The surface to be bound, on a bacterial VapC family toxin from a type II toxin-antitoxin system, posed a problem of mixed chemistry. Greasy helical side chains lay beside acids, bases and exposed backbone, so a nanobody had to cover nonpolar surface without leaving the neighbouring polar groups unpaired. All structures and effects on binding here were computed with a predictive model, not measured.

Target sequence: MEKVLIDSDILIYIGNNDRSIIELVKKLEERNQLSISIITEMEMLVGCRNKQEFQKLDKFLRRFNVVALNEYISEIAKDLVKKYYLSHGLEIPDALIASTAIHWKIPLLTKNKKDFKFIQNLELIEF

Starting nanobody: QVQLQESGGGLVQAGGSLRLSCAASEHTYTALYTGWFRQAPGKEREFVAAIYAIVGSTYYADSVKGRFTISRDNAKRTQYLQMSSLKPEDTAVYYCAAGKRASLHSNPERYRYWGQGTQVTVSS

In silico complex, binder last:
């Protein structure tokens, strides 16, 4: 089964019951395993202030496969930062998410294409 | 084009109420934290309120707790700051802000996008 890596902005749309994004993701789920980077999961976890918020987040995230980092992803992310930080302001979380997608050859689903479209070898889902 | 646009500022008597609105572009609406800051003349920009998009948690500066309420209308991509029991000390330019990723809700340096500000003046 193919995989799709989902950026945090898409998760926010899903959490806010945006019908067009929910339908897009449902259609993608028919042929793809929905995945998120462990970086995306951790970013959402640090937004929580108590156990009740953790529990809500855990329930929301259950449908997504979490993709871990490895040594190769770390090297790709470092190279992306070297290449794109000064020219495009590429931040570490985006570099790690992009490198995860590049390493596993998984397309990235995001509405914020401006933050990623300059990255070579990164496939973005057209929609 | 402006990605965040505040409205609803104005002149109000002490004890009065005012609702500020912040319209967001699609790009800025998806921030994990959105919030409000304010800046009085000659002072540093200070945190007022924030909302965490995914779980809906709200956070307030001690000076406004119990008087201000932050909320969001997802259909309109708009956030609101309902201000009640206004005091002259609340006089400031109010800015809405959004962070692209997880940002500390009270730290202005972590917010990437800012509105132009709307003046709130509270007369005694």
């Amino acid at each position: 089964m193919e995989k799709v890596l989902i950026d945090s902005d898409i998760l926010i749309y899903i959490g806010n019951n945006d019908r067009s994004i929910i339908e897009l993701v449902k259609k993608l789920e028919e042929r793809n395993q929905l995945s998120i980077s462990i970086i995306t999961e951790m970013e959402m976890l640090v937004g929580c202030r108590n156990k009740q918020e953790f529990q809500k987040l855990d329930k929301f995230l259950r449908r997504f496969n979490v993709v871990a980092l490895n040594e190769y992803i770390s090297e790709i992310a470092k190279d992306l930062v070297k290449k794109y930080y000064l020219s495009h302001g590429l931040e570490i979380p985006d570099a790690l998410i992009a490198s995860t997608a590049i390493h596993w050859k998984i397309p990235l689903l995001t509405k914020n294409k401006k933050d990623f479209k300059f990255i070579q070898n990164l496939e973005l889902i057209e929609f | 084009q402006v990605q965040l646009q505040e409205s609803g500022g104005g002149l109000v008597q002490a004890g009065g109420s005012l609702r500020l609105s912040c319209a967001a572009s699609e790009h800025t609406y998806t921030a994990l934290y959105t919030g409000w800051f304010r800046q009085a003349p000659g002072k540093e920009r200070e945190f007022v309120a924030a909302i965490y998009a995914i779980v809906g948690s709200t956070y307030y500066a001690d000076s406004v707790k119990g008087r201000f309420t932050i909320s969001r209308d997802n259909a309109k991509r708009t956030q609101y700051l309902q201000m009640s029991s206004l005091k002259p000390e609340d006089t400031a330019v109010y800015y809405c802000a959004a962070g692209k990723r997880a940002s500390l809700h009270s730290n202005p340096e972590r917010y990437r996008y800012w509105g132009q500000g709307t003046q709130v003046t509270v007369s005694s």

Numbering runs sequentially along each chain, without an antibody scheme. Each step made swaps in the nanobody and was compared with the parent sequence, the best design up to that point.

## Step 1: Thr30→Ile/Tyr33→Lys

In CDR1, Thr30 lay against the target's Asp9, Ile12 and Tyr13, and Tyr33 hydrogen-bonded to the backbone of target Gly47. Swapping both left expected affinity about the same, and the parent stayed. Ile30 kept the same neighbours, while Lys33 found no steady partner. The binder's Ser57 picked up a bond to Gly47, perhaps compensating.

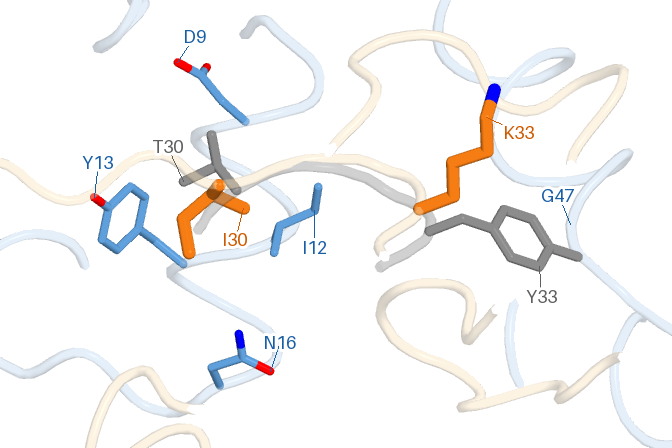
Thr30→Ile/Tyr33→Lys near target Asp9, Ile12, Tyr13 and Gly47, with old side chains gray, new ones orange and target residues blue. Each close-up shows one of several predicted models, with close polar atoms joined by dashes; a bond that most other predictions lack is treated as absent in the text.

## Step 2: Arg101→Tyr/Ala102→Ile

Arg101 in CDR3 formed salt bridges with the target's Asp7, Glu43 and Asp94; Ala102 grazed target Glu43 and Val46. The pair was expected to reduce affinity and was dropped. No reliable pose emerged. Removing a positive charge from an acidic cluster could explain this, as could crowding at position 102.

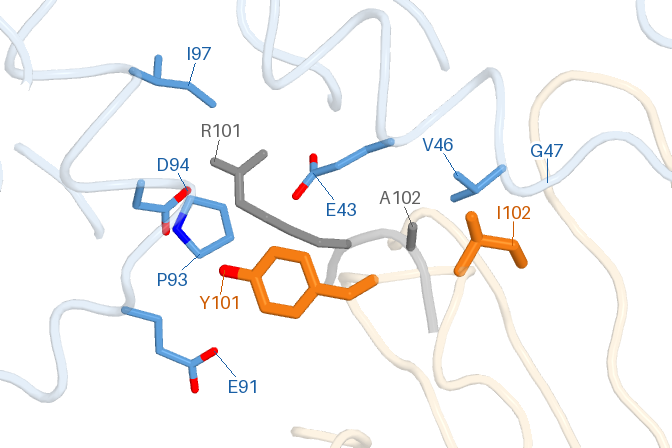
Arg101→Tyr/Ala102→Ile with target Glu43, Val46, Pro93 and Asp94.

## Step 3: Ile54→Val/Arg112→Asp

Ile54 in CDR2 nestled among the target's Ile12, Met44 and Phe60, whereas Arg112 in CDR3 only brushed target Asp115. Expected affinity fell, so the parent was kept. The model could not place this variant with confidence. Valine may have underfilled the hydrophobic patch, or the new aspartate may have repelled nearby acids.

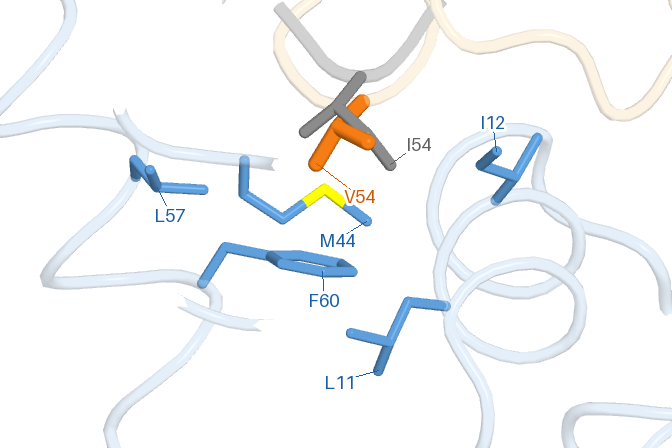
Ile54→Val with target Ile12, Met44 and Phe60.

## Step 4: Leu32→Tyr/Gly56→Gln

Leu32 in CDR1 touched the target's Ile12 and Met44, and Gly56 in CDR2 had no lasting contact. Together the swaps were expected to enhance affinity, and the variant became the parent. Tyr32 spanned target Ser8, Glu43 and Met44, and Gln56 hydrogen-bonded to target Asn16. Both plausibly helped by reaching polar groups that the old residues had missed.

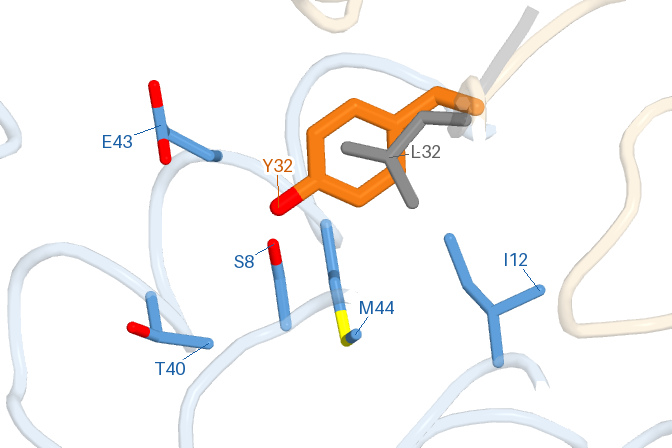
Leu32→Tyr with target Ser8, Ile12, Glu43 and Met44.

## Step 5: Tyr32→Gln

Tyr32 rested on the target's Ser8, Glu43 and Met44. Glutamine in its place was expected to reduce affinity and was not kept. The pose became uncertain, suggesting that a flexible polar side chain could not stand in for the ring against Met44.

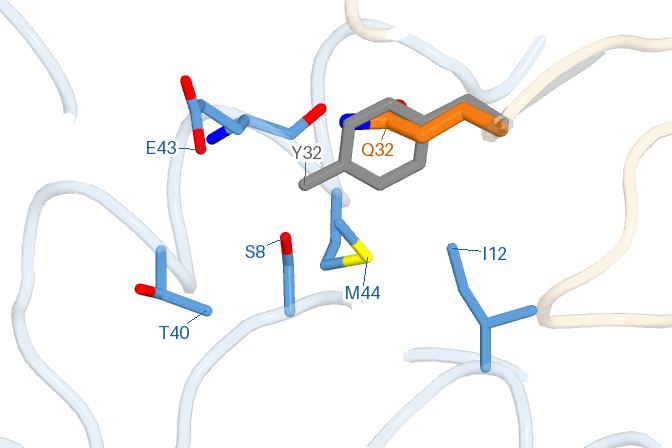
Tyr32→Gln with target Ser8, Glu43 and Met44.

## Step 6: Ala53→Ser/Val55→Ile

In CDR2, Ala53 skimmed the target's Ile12 and Asn16, while Val55 leaned on target Glu53 and Lys56. Expected affinity rose, and both swaps were carried forward. Ser53 remained peripheral, but Ile55 reached target Leu57 and made a backbone hydrogen bond to Lys56. A closer fit against that helix was a likely contributor, though neither swap was tested alone.

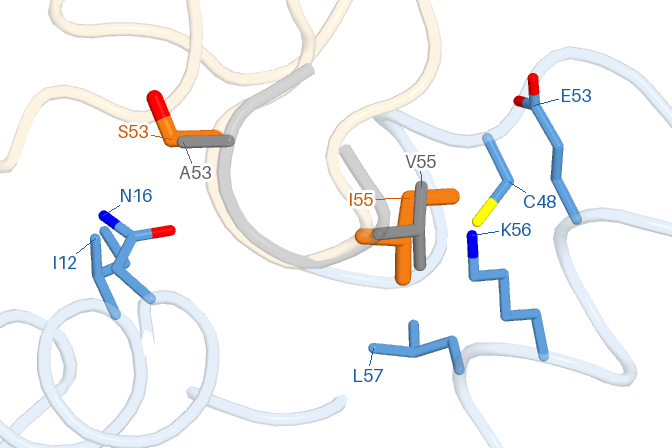
Val55→Ile/Ala53→Ser with target Ile12, Asn16, Glu53, Lys56 and Leu57.

## Step 7: Tyr33→His

Tyr33 covered the target's Gly47 and bonded to its backbone. The swap was expected to reduce affinity, and the parent stood. His33 met target Ile12 instead, and the nanobody shifted, losing hydrogen bonds from its Glu26 to target Tyr13 and from its Tyr32 to target Glu43. Since the Lys33 variant had tolerated losing tyrosine, this displacement was a likelier cause than the missing Gly47 bond alone.

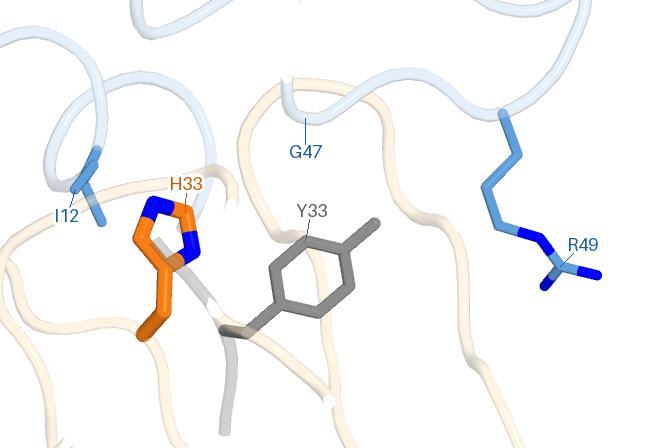
Tyr33→His with target Ile12, Gly47 and Arg49.

## Step 8: Thr30→Ile/Leu104→Arg

Thr30 sat against the target's Asp9, Ile12 and Tyr13, and Leu104 in CDR3 had no steady partner. This combination was expected to enhance affinity and became the parent. Ile30 touched the same three residues and Arg104 made no lasting contact, so the contacts did not explain the gain.

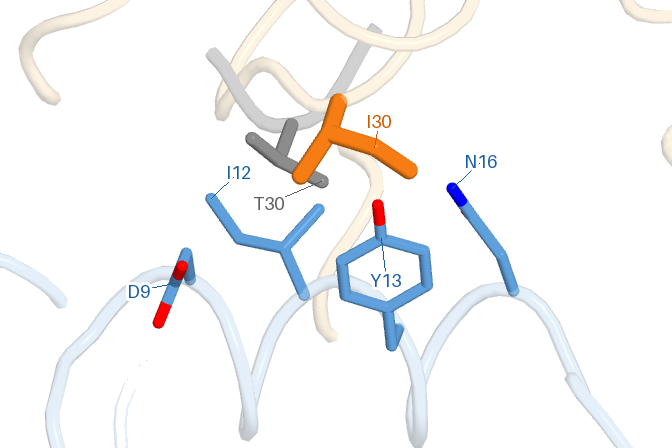
Thr30→Ile with target Asp9, Ile12 and Tyr13.

## Step 9: Tyr52→His/Ser57→Arg

In CDR2, Tyr52 lay over the target's Met44 and Gly47, bonding to the Met44 backbone, and Ser57 hydrogen-bonded to target Glu53. Expected affinity dropped sharply, and the pair was discarded. No dependable pose was found. Arginine might have been too large despite its suitable charge, and histidine offered less nonpolar surface than tyrosine.

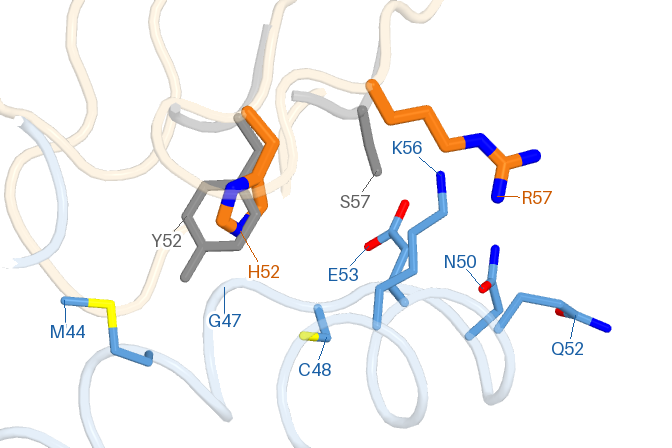
Ser57→Arg/Tyr52→His with target Met44, Gly47 and Glu53.

## Step 10: Tyr32→Pro/Ser106→Asp

In this parent, Tyr32 hydrogen-bonded to the target's Ser8 and Glu43 and covered its Ile12 and Met44; Ser106 in CDR3 had no stable contact. The swaps were expected to reduce affinity and were set aside. Pro32 touched only Ile12, Asp106 stayed unengaged, and the framework's Arg72 lost its bond to target Asn16. Proline's short reach and lack of a hydroxyl probably contributed.

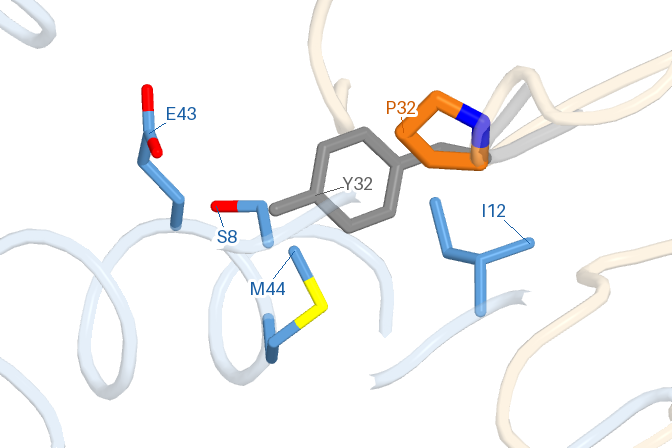
Tyr32→Pro with target Ser8, Ile12, Glu43 and Met44.

## Step 11: Ile30→Ala

Ile30 contacted the target's Asp9, Ile12 and Tyr13. Trimming it to alanine was expected to leave affinity essentially unchanged, and the parent kept isoleucine. Ala30 reached only Tyr13, implying that the other two contacts were worth little.

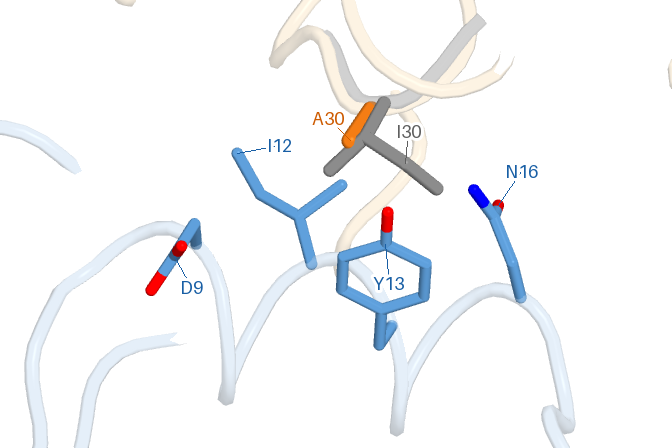
Ile30→Ala with target Asp9, Ile12 and Tyr13.

## Step 12: Ile30→Gly/Ser103→Gly

Ile30 again started beside the target's Asp9, Ile12 and Tyr13, while Ser103 in CDR3 grazed target Val46 and Gly47. With two glycines, expected affinity declined, and the parent remained. Gly30 scarcely met the target, and Gly103 stayed marginal. As alanine had sufficed at position 30, losing the last side-chain carbon or loosening either loop may have been responsible.

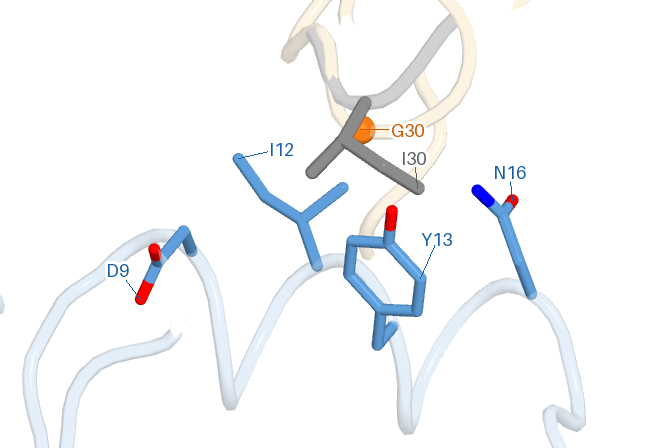
Ile30→Gly with target Asp9, Ile12 and Tyr13.

## Step 13: Tyr32→Met/Tyr59→Phe

Tyr32 bonded to the target's Ser8 and Glu43 across its Ile12 and Met44. Tyr59 in CDR2 lay along target Arg49 and Glu53, hydrogen-bonding to the latter. A large reduction in affinity was expected, and neither swap was kept. Met32 retained only Met44 and Phe59 only Arg49, while binder Arg72 let go of target Asn16. Removing two hydroxyls that had paired with glutamates was a plausible cause.

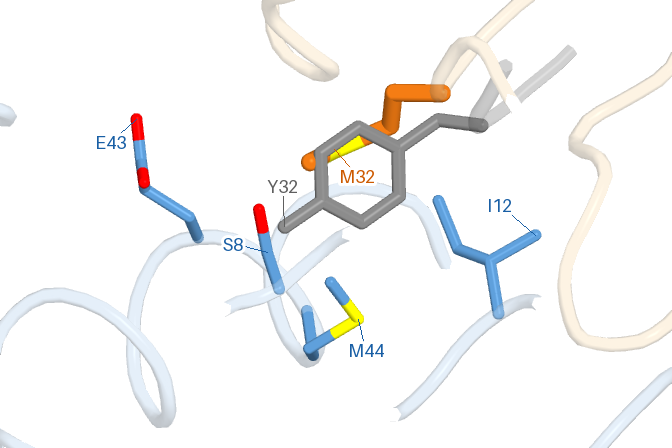
Tyr32→Met with target Ser8, Ile12, Glu43 and Met44.

## Step 14: Ser57→Tyr

Ser57 made a hydrogen bond to the target's Glu53. Tyrosine here was expected to reduce affinity greatly, so serine stayed. As with the Arg57 variant, the model settled on no clear pose. Both replacements could donate hydrogen bonds, which pointed to a shortage of room.

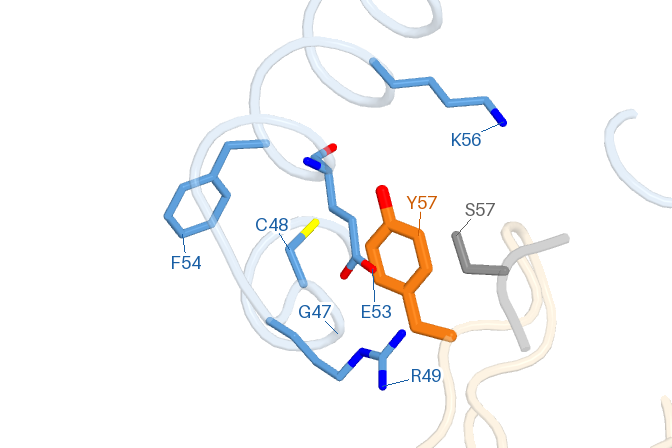
Ser57→Tyr with target Gly47, Arg49, Glu53 and Lys56.

## Step 15: Tyr32→Trp

Tyr32 combined packing on the target's Ile12 and Met44 with bonds to its Ser8 and Glu43. Expected affinity fell steeply with tryptophan, which was not adopted. Trp32 touched all four residues but hydrogen-bonded to none, and binder Arg72 again lost target Asn16. Taken with glutamine, proline and methionine, this suggested that the site suited a ring tipped with a hydroxyl.

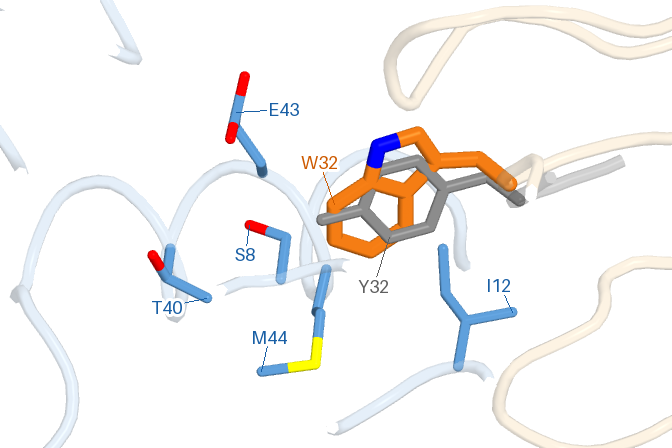
Tyr32→Trp with target Ser8, Ile12, Glu43 and Met44.

## Step 16: Tyr52→Phe

Tyr52 covered the target's Met44 and Gly47 and bonded to the Met44 backbone. No appreciable change in affinity was expected from the swap, and the parent was retained. Phe52 gave up the bond and settled on target Gly47 and Cys48, so this hydroxyl appeared dispensable.

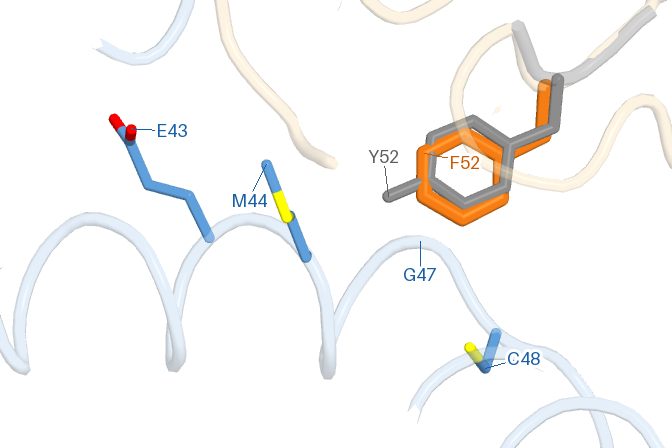
Tyr52→Phe with target Met44, Gly47 and Cys48.

## Step 17: Ala102→Ser

Ala102 rested against the target's Glu43. Serine was expected to enhance affinity and entered the parent sequence. Ser102 kept that contact and added hydrogen bonds to the backbone of target Glu43 and Gly47, although binder Arg101 lost a salt bridge to target Glu91. A small hydroxyl probably satisfied exposed backbone groups without the bulk of the isoleucine tried earlier.

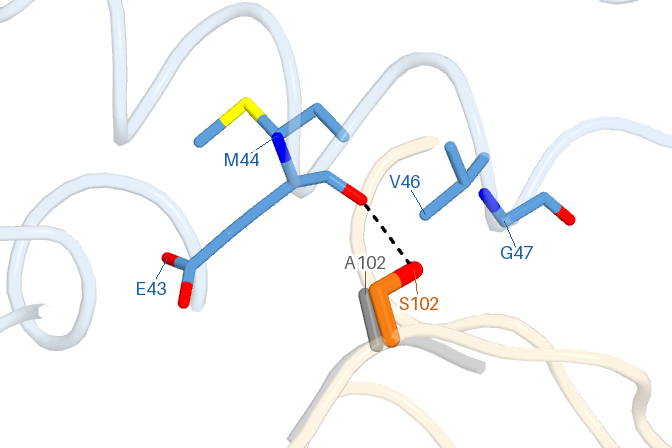
Ala102→Ser with target Glu43, Val46 and Gly47.

## Step 18: Ser53→Thr/Tyr59→Phe

Ser53 lightly touched the target's Ile12, Gly15 and Asn16; Tyr59 lay on target Arg49 and Glu53 and bonded to the glutamate. The pair was expected to reduce affinity markedly and was left behind. Thr53 stayed peripheral, Phe59 kept the packing without the bond, and binder Arg72 lost target Asn16. Both Phe59 variants had fared very poorly, implicating the hydroxyl, though each carried a second swap.

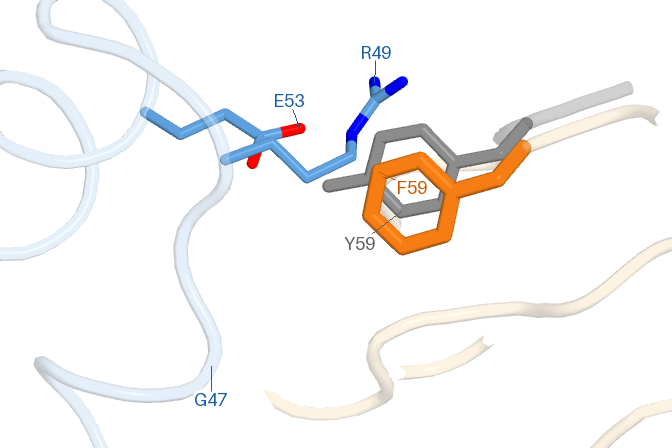
Tyr59→Phe with target Gly47, Arg49 and Glu53.

## The resulting design

The best design came from step 17 and carried Thr30→Ile/Leu32→Tyr/Ala53→Ser/Val55→Ile/Gly56→Gln/Ala102→Ser/Leu104→Arg. These swaps were expected to enhance affinity greatly over the start, with moderate confidence in the modelled interface.

Final nanobody: QVQLQESGGGLVQAGGSLRLSCAASEHTYIAYYTGWFRQAPGKEREFVAAIYSIIQSTYYADSVKGRFTISRDNAKRTQYLQMSSLKPEDTAVYYCAAGKRSSRHSNPERYRYWGQGTQVTVSS

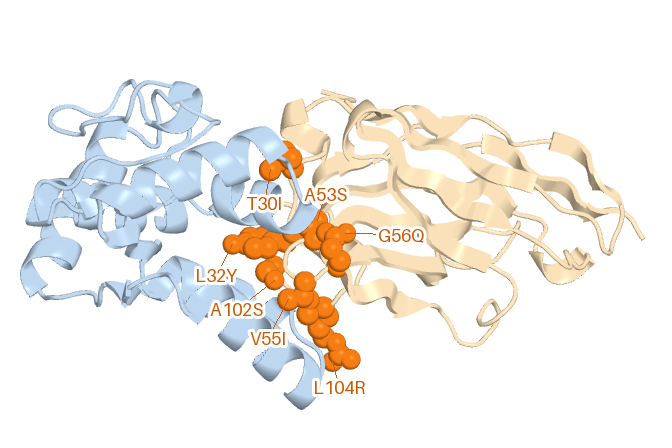
The whole final complex, with the target pale blue, the binder pale orange and side chains that differ from the start as orange spheres.

The predictions favored a binder that covered the target's Ile12, Met44 and Phe60 while pairing with the polar groups around them. Tyr32 did both, reaching target Glu43, and Ile54 supplied hydrophobic packing. Small hydroxyl side chains suited binder positions 57 and 102, facing target Glu53 and the Glu43 and Gly47 backbone respectively. Tyr33, Ile55, Gln56 and Tyr59 completed the favored binder surface, with framework Arg72 bonding to target Asn16. Position 52 accepted tyrosine or phenylalanine, and position 30 isoleucine or alanine.

The predictions argued against replacing Tyr32, putting bulk at position 57 or placing histidine at 33. On the weaker evidence of paired swaps, they also disfavored removing the Tyr59 hydroxyl, shortening Ile54, giving up Arg101 and introducing glycines at 30 and 103.